Mutating a minibinder against a bacterial DUF402 domain-containing protein

Target sequence: MDLQTIIEKKHFLDGTLIEYNCTLVHIEEKLGILKYIVEKPYNISGLILPKGTVTYGFYWTDRRYTLYRWYYRGKNIGNYFNIADRIKLEDNEFHWRDLILDVLVKFDHTPQILDEDELPENIDEELRKYIDQSIDDIMTNFMEILAETDLLI

Starting binder: QRSLRDLLEDARRALERLQRAMDDSESSDDELDDALDDVFDAVFEAMRMAIGDASEEEREELAEMYQQFHDYVEEYQARQ

In silico complex, binder last:
Amino acid sequence: MDLQTIIEKKHFLDGTLIEYNCTLVHIEEKLGILKYIVEKPYNISGLILPKGTVTYGFYWTDRRYTLYRWYYRGKNIGNYFNIADRIKLEDNEFHWRDLILDVLVKFDHTPQILDEDELPENIDEELRKYIDQSIDDIMTNFMEILAETDLLI
Amino acid sequence: QRSLRDLLEDARRALERLQRAMDDSESSDDELDDALDDVFDAVFEAMRMAIGDASEEEREELAEMYQQFHDYVEEYQARQ
């Protein structure tokens, strides 16, 4: 089976863009799945991602978040919900816009909201409401979302 | 059958090896990566066993080792 490269394009509120080369795992009308291998160790809010960690990225065009699921030596070590909008699955590019807040769910299934102090106090009211609704959805449903994605990978 | 105490001892030894590798100016990136990988393996296995049935003292010891590992990863990343 041929491996297809998809560029993940992460947009920020200030208009900057970061790109990552990923491998396409699955695509359907409203859901795409990408794979990426961590190239060097990272520390994400107390979670260590060793080199060789497999990242599965989930991009739902109709949800208010994306999800990274991290696997090391075949074990899930952490799950990272990105609060996001403008999620688009294009032929060679997946786009999404990072809305600052994230929810980390470690392997012990304890959720933690990250980067609340980075959210501007004067953020647009509609955008703040969107972010809050995404957090509510994630905090209510994260176990079901993780179980749903277990079936896909 | 391995006990949590056995896994904590493995994690302690792996941390000591990592510290020596970090302190040695001759260490290559590959040697540091291997040492980090060894610590992660030992600590992660201990953490999984501790979820079920660890004493408070064992949980505190594991938390200290994980914090030490966290600090080394930050130092490693700062060298990049």

Every structure and outcome here comes from computation, and none was measured in an assay.

The binder's Arg48 rests against target Lys75, while its Gln77 touches target Pro41 and Tyr42 and hydrogen-bonds to the proline's backbone. Would the R48E, Q77N variant be a stronger or a weaker candidate? Stronger, by prediction, and it becomes the current lead. Glu48 forms a salt bridge with target Lys75 and meets Phe107, while Asn77 keeps the backbone bond. Removing like-charge repulsion may help, though neither mutation is tested alone.

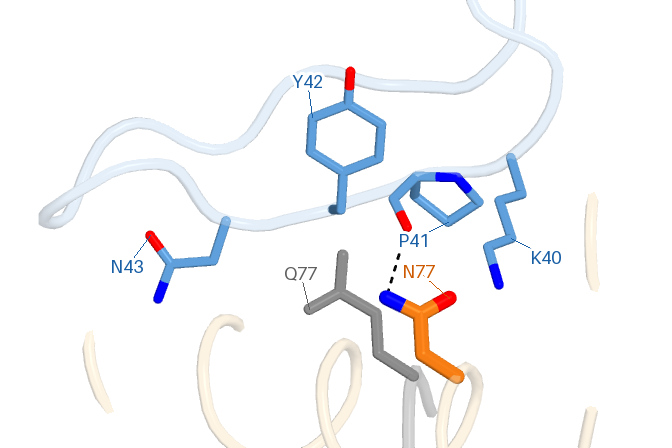
Q77N beside target Pro41 and Tyr42, with the old side chain gray, the new one orange and target residues blue. Only one of the repeated predictions is pictured each time, with dashes for its possible hydrogen bonds; the text counts only contacts that most of the models share.

Binder Tyr66 hydrogen-bonds to the backbone of target Gly46 and Ile48, Phe69 leans on that isoleucine, and Glu74 grazes target Asn43. Where does Y66A, F69M, E74Q belong: stronger binder, weaker binder or no change? Weaker, as modelled, so it is dropped. Met69 still reaches target Ile48, but Ala66 and Gln74 hold nothing steadily. The lost backbone bonds are a plausible cost.

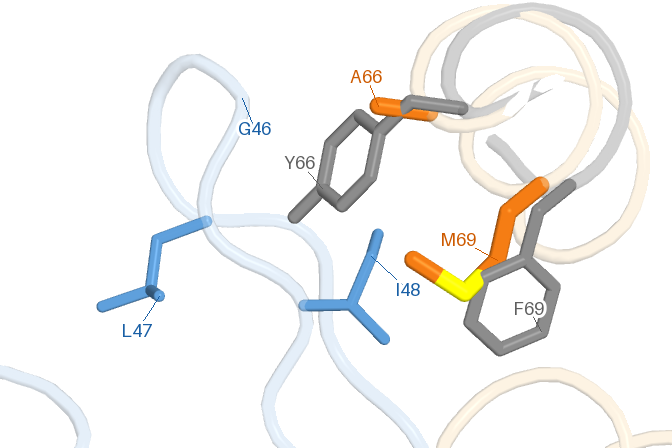
Y66A and F69M near target Gly46, Leu47 and Ile48.

Binder Leu36 only brushes target Pro41, whereas Phe40 nestles among target Pro50, Tyr72 and Ile77. Is L36Y, F40M predicted to bind more tightly or more loosely than the current lead? Far more loosely. The binder can no longer be placed reliably, so there are no contacts to explain the loss.

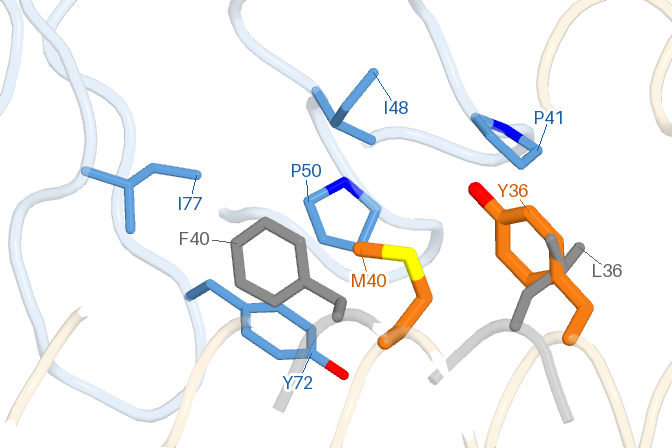
L36Y and F40M with target Pro41, Pro50, Tyr72 and Ile77.

Binder Asp37 hydrogen-bonds to target Tyr72, and Glu48 engages target Lys75 and Phe107. What is the expected binding outcome of D37L, E48W? A reduction. Leu37 lies against target Tyr72 and Trp48 against target Phe107, but these greasy contacts apparently do not repay the lost hydrogen bond and salt bridge.

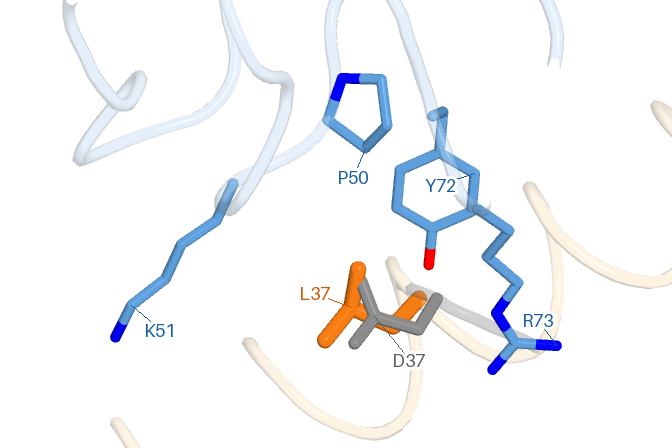
D37L near target Tyr72 and Arg73.

Binder Met47 lies against target Phe107. Would M47E make a stronger or a weaker candidate? Stronger, the prediction says, and it is carried forward. Glu47 touches the same ring, and no new contact explains the gain. Added negative charge might suit the target's nearby lysines.

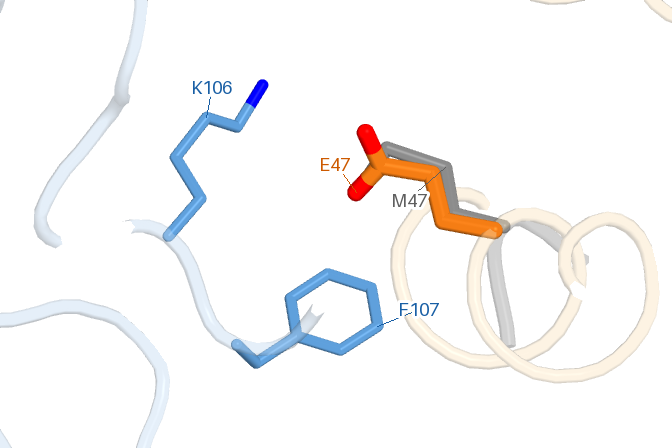
M47E beside target Lys106 and Phe107.

Binder Tyr66 now touches target Leu47 and Ile48, bonding to the latter's backbone, while His70 meets target Asn43 through packing and a backbone hydrogen bond. Does Y66H, H70V count as stronger, weaker or unchanged? A much stronger predicted binder, and the new lead. His66 bonds to the backbone of target Gly46, and Val70 covers target Gly46 and Ile48. Binder Phe40 and Val73 also regain that isoleucine, suggesting that the pair of mutations buries it better.

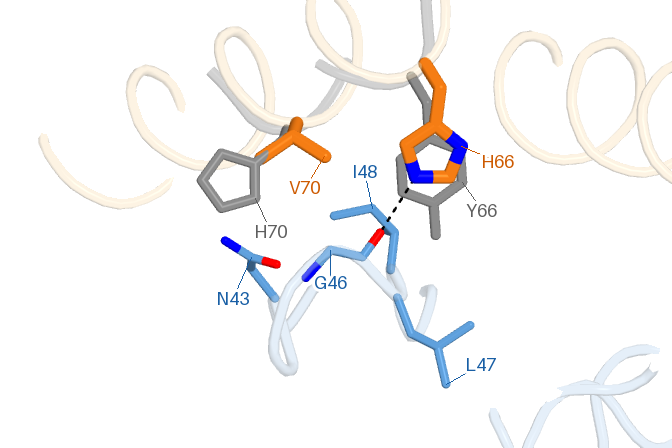
Y66H and H70V with target Asn43, Gly46, Leu47 and Ile48.

Binder Phe44 sits on target Ile77 and Phe107, and Glu74 hydrogen-bonds to target Asn43. Should we expect F44H, E74D to bind more tightly or more loosely? Neither; it is predicted to bind about as well, and the lead stays. Both replacements keep those contacts, so a smaller ring and a shorter acid seem adequate.

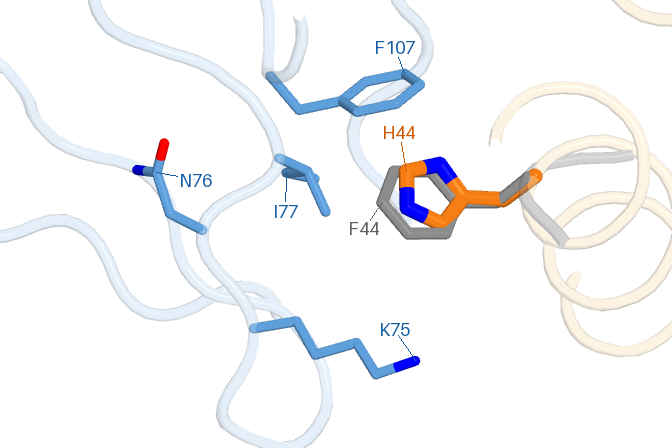
F44H near target Ile77 and Phe107.

Binder Phe40 contacts target Ile48, Pro50, Tyr72 and Ile77. What does F40D do to computed binding? It causes a large reduction, leaving no trustworthy arrangement of the complex. A small charged group is probably costly to bury in this hydrophobic patch.

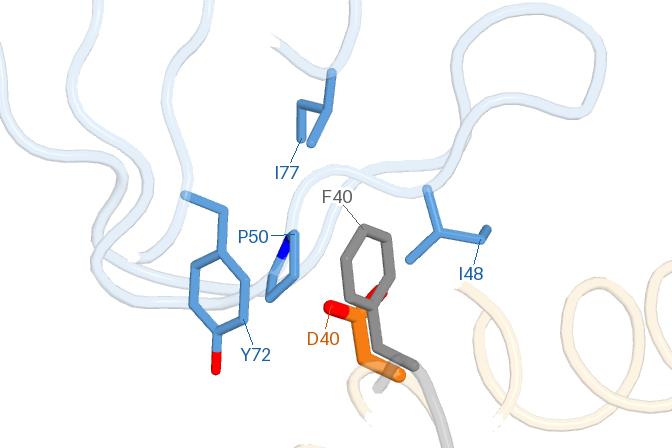
F40D among target Ile48, Pro50, Tyr72 and Ile77.

Would F40Q, which puts a neutral amide in that same patch, be a stronger or a weaker candidate? Weaker, by prediction. Gln40 retains target Pro50 and Tyr72 but loses both isoleucines, suggesting that a flexible polar chain covers the patch less well than a ring.

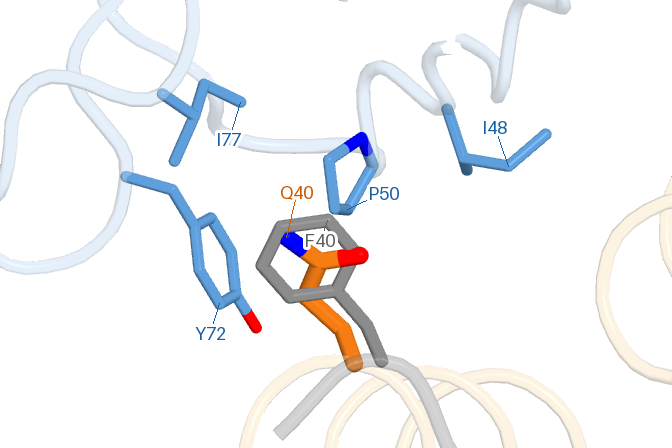
F40Q among target Ile48, Pro50, Tyr72 and Ile77.

Binder Leu36 skims target Pro41, Tyr76 rests on that proline, and Asp37 bonds to target Tyr72. Is L36I, D37G, Y76F stronger, weaker or no different? Stronger, as modelled, and all three mutations join the lead. Phe76 stays on the proline, while Ile36 and Gly37 make only glancing contact. Binder Asp38 gains a salt bridge to target Arg73, and Phe44 reaches target Lys75. The helix may settle better, but no single mutation can take the credit.

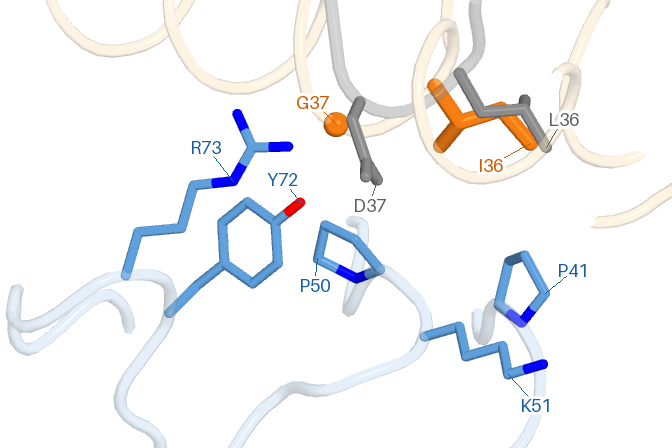
L36I and D37G near target Pro41, Pro50, Tyr72 and Arg73.

Binder Asp41 forms a salt bridge with target Arg73, and Ile51 touches target Phe107 and Asp108. Is modelled binding tighter or looser with D41E, I51Y? Neither, so the variant is not kept. Glu41 preserves the bridge and adds packing on target Tyr72 and Arg73, while Tyr51 keeps the same partners. Extra contact need not bring a gain.

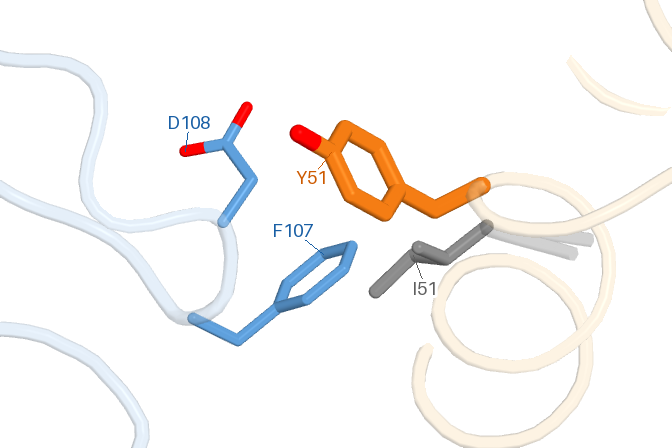
I51Y beside target Phe107 and Asp108.

Binder Ile36 lightly touches target Pro41 and Pro50, and Asp38 pairs with target Arg73. What is the predicted binding outcome of I36S, D38N? A reduction. Ser36 has no stable partner, and neutral Asn38 merely brushes the arginine. Lost hydrophobic bulk, lost charge or both could be responsible.

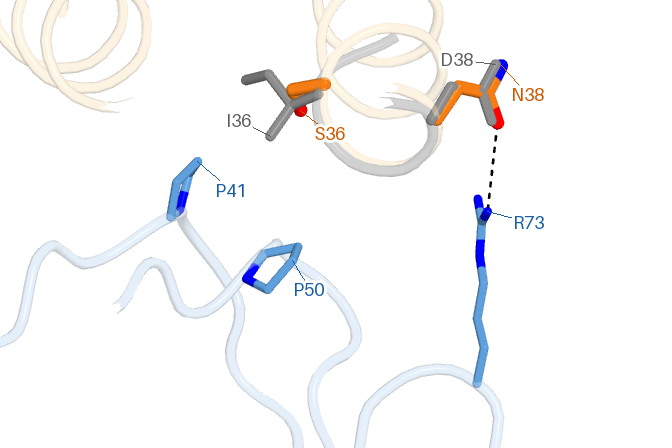
I36S and D38N with target Pro41, Pro50 and Arg73.

With binder Ile36 at the edge of those prolines and Phe69 on target Ile48, would I36A, F69A be a stronger or a weaker candidate? Much weaker, by prediction. Ala36 loses touch with the target, Ala69 scarcely reaches the isoleucine, and binder Val73 lets go of it too. Removing two bulky side chains probably disturbs the surrounding packing.

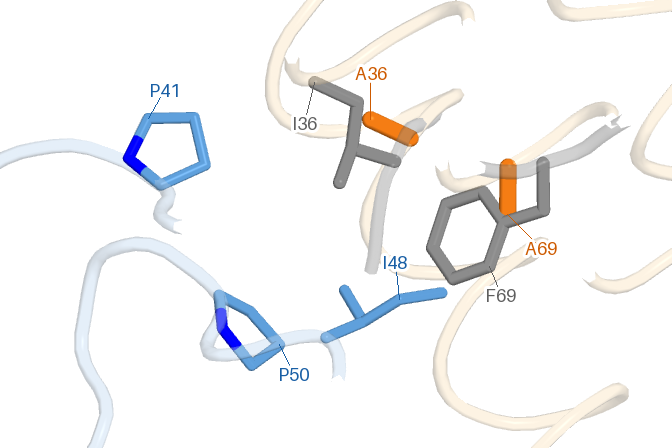
I36A and F69A with target Pro41, Ile48 and Pro50.

Binder Asp33 makes a salt bridge to target Lys51, and Glu74 bonds to target Asn43. Where does D33Q, E74N fall: stronger, weaker or no change? No change in computed binding, and the lead stands. Gln33 rests on target Pro41 and Lys51, and Asn74 keeps the hydrogen bond, so neither charge appears essential.

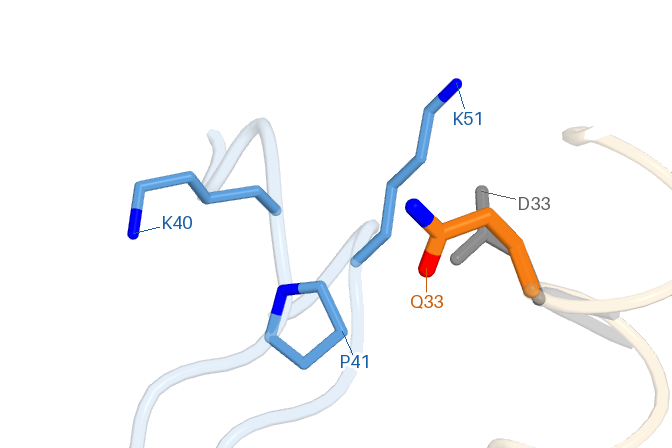
D33Q near target Pro41 and Lys51.

Binder Phe40 fills its hydrophobic patch, Ile51 meets target Phe107 and Asp108, and Gln68 has no lasting target contact. Is F40H, I51L, Q68R expected to bind more tightly or more loosely? About as well, and it is not adopted. His40 holds target Pro50, Tyr72 and Ile77, though not Ile48. Leu51 keeps its neighbours and Arg68 stays unengaged. Histidine's flat ring may stand in for phenylalanine's.

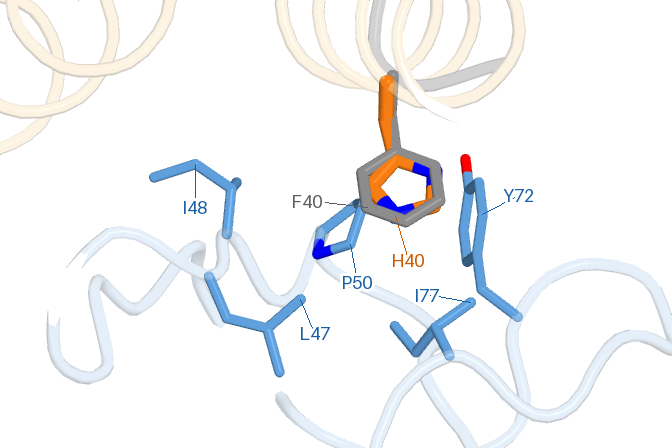
F40H among target Ile48, Pro50, Tyr72 and Ile77.

Binder Val73 presses on target Ile48. What happens to predicted binding with V73N? It falls sharply. Asn73 still touches the isoleucine, so contacts alone do not explain this. The amide probably gives up water without finding a hydrogen-bond partner.

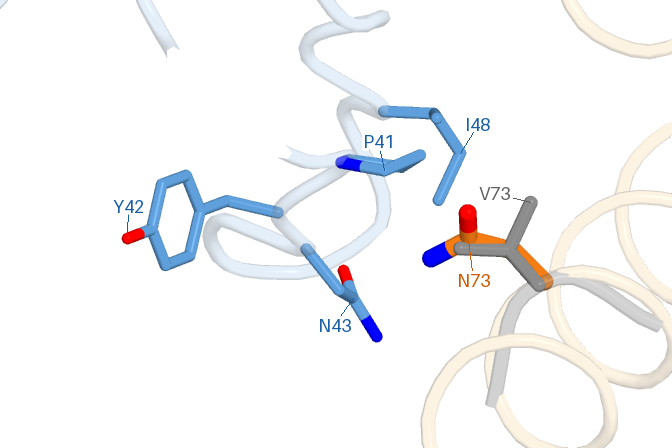
V73N near target Pro41, Asn43 and Ile48.

Binder Phe40 occupies its patch, Phe44 spans target Lys75, Ile77 and Phe107, and Phe76 covers target Pro41. Would F40Y, F44Y, F76Y be a stronger or a weaker candidate? Far weaker, as computed. Most contacts survive, although Tyr44 loses target Ile77. Earlier leads carried Tyr76, so a buried hydroxyl at binder position 40 or 44 is the likelier problem, but neither is isolated.

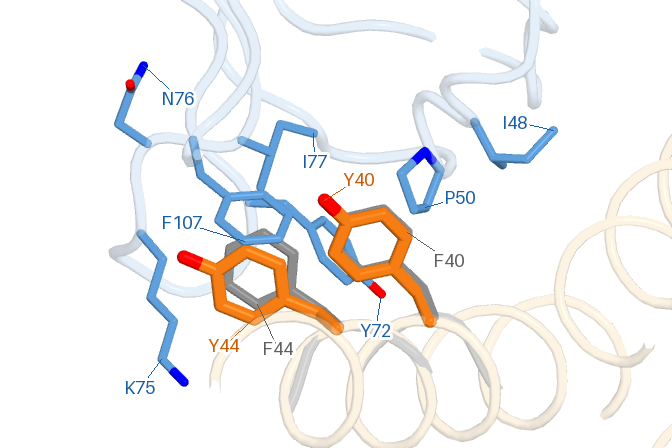
F40Y and F44Y with target Ile48, Tyr72, Ile77 and Phe107.

Binder Asp38 pairs with target Arg73. Is D38F a stronger binder, a weaker one or unchanged? Unchanged, by prediction, and it is left out. Phe38 makes no steady contact, so this salt bridge looks dispensable, perhaps because binder Asp41 also holds the arginine. That points to I36S as the likelier cause of the I36S, D38N loss.

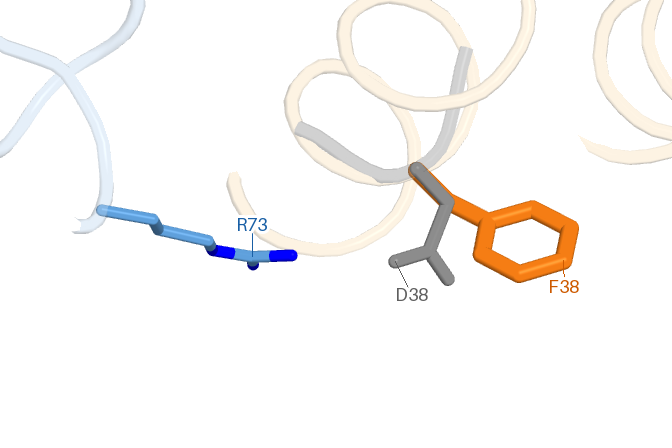
D38F beside target Arg73.

Binder Asp33 lies against target Lys51 in a salt bridge. Is D33F predicted to bind more tightly or more loosely? Neither, and the current lead remains. Phe33 leans on target Pro41 and Lys51, which may offset the lost charge pair, or that pair may simply matter little.

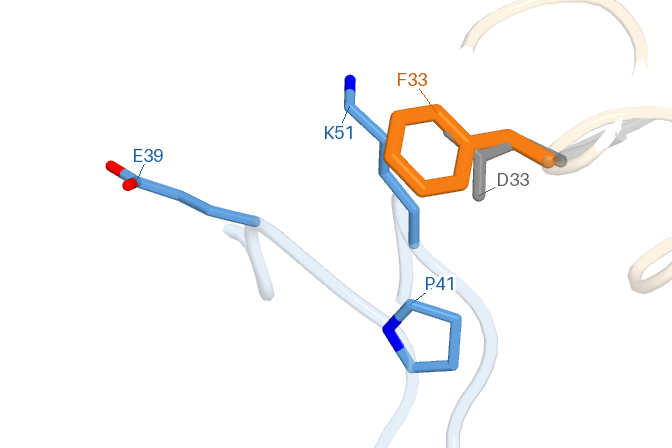
D33F near target Glu39, Pro41 and Lys51.

The best design overall carries L36I, D37G, M47E, R48E, Y66H, H70V, Y76F and Q77N. Its interface is confidently modelled, and it is predicted to bind far better than the starting design.

Final binder: QRSLRDLLEDARRALERLQRAMDDSESSDDELDDAIGDVFDAVFEAEEMAIGDASEEEREELAEMHQQFVDYVEEFNARQ

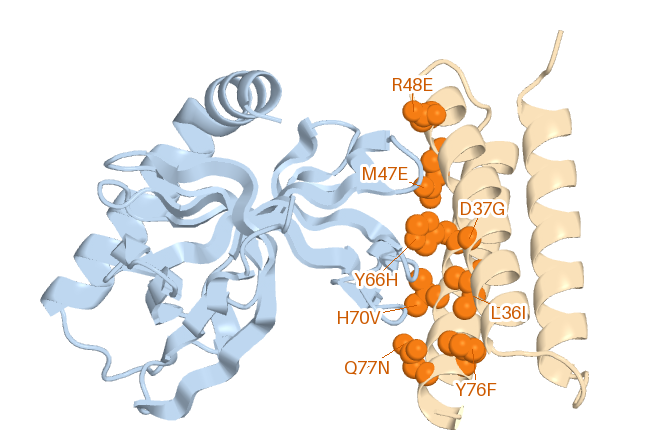
The final complex, with the target pale blue, the binder pale orange and the mutated side chains as orange spheres.

What does this target want from a binder? The predictions favor hydrophobic cover for target Ile48, supplied by binder Phe40, Phe69, Val70 and Val73. Single mutations make the clearest case for a ring at position 40, which also reaches target Pro50, Tyr72 and Ile77, and for a nonpolar side chain at 73. Combined mutations suggest a ring at binder position 44, hydrophobic bulk at 36 and 69, and a side chain at 66 that can hydrogen-bond to the target's backbone.

Around that core, the predictions favor glutamate at binder position 47 and probably 48, while 33, 38, 51 and 74 tolerate variety. They argue against aspartate or glutamine at 40, asparagine at 73, shrinking 36 and 69 together, and turning the phenylalanines at 40, 44 and 76 into tyrosines all at once.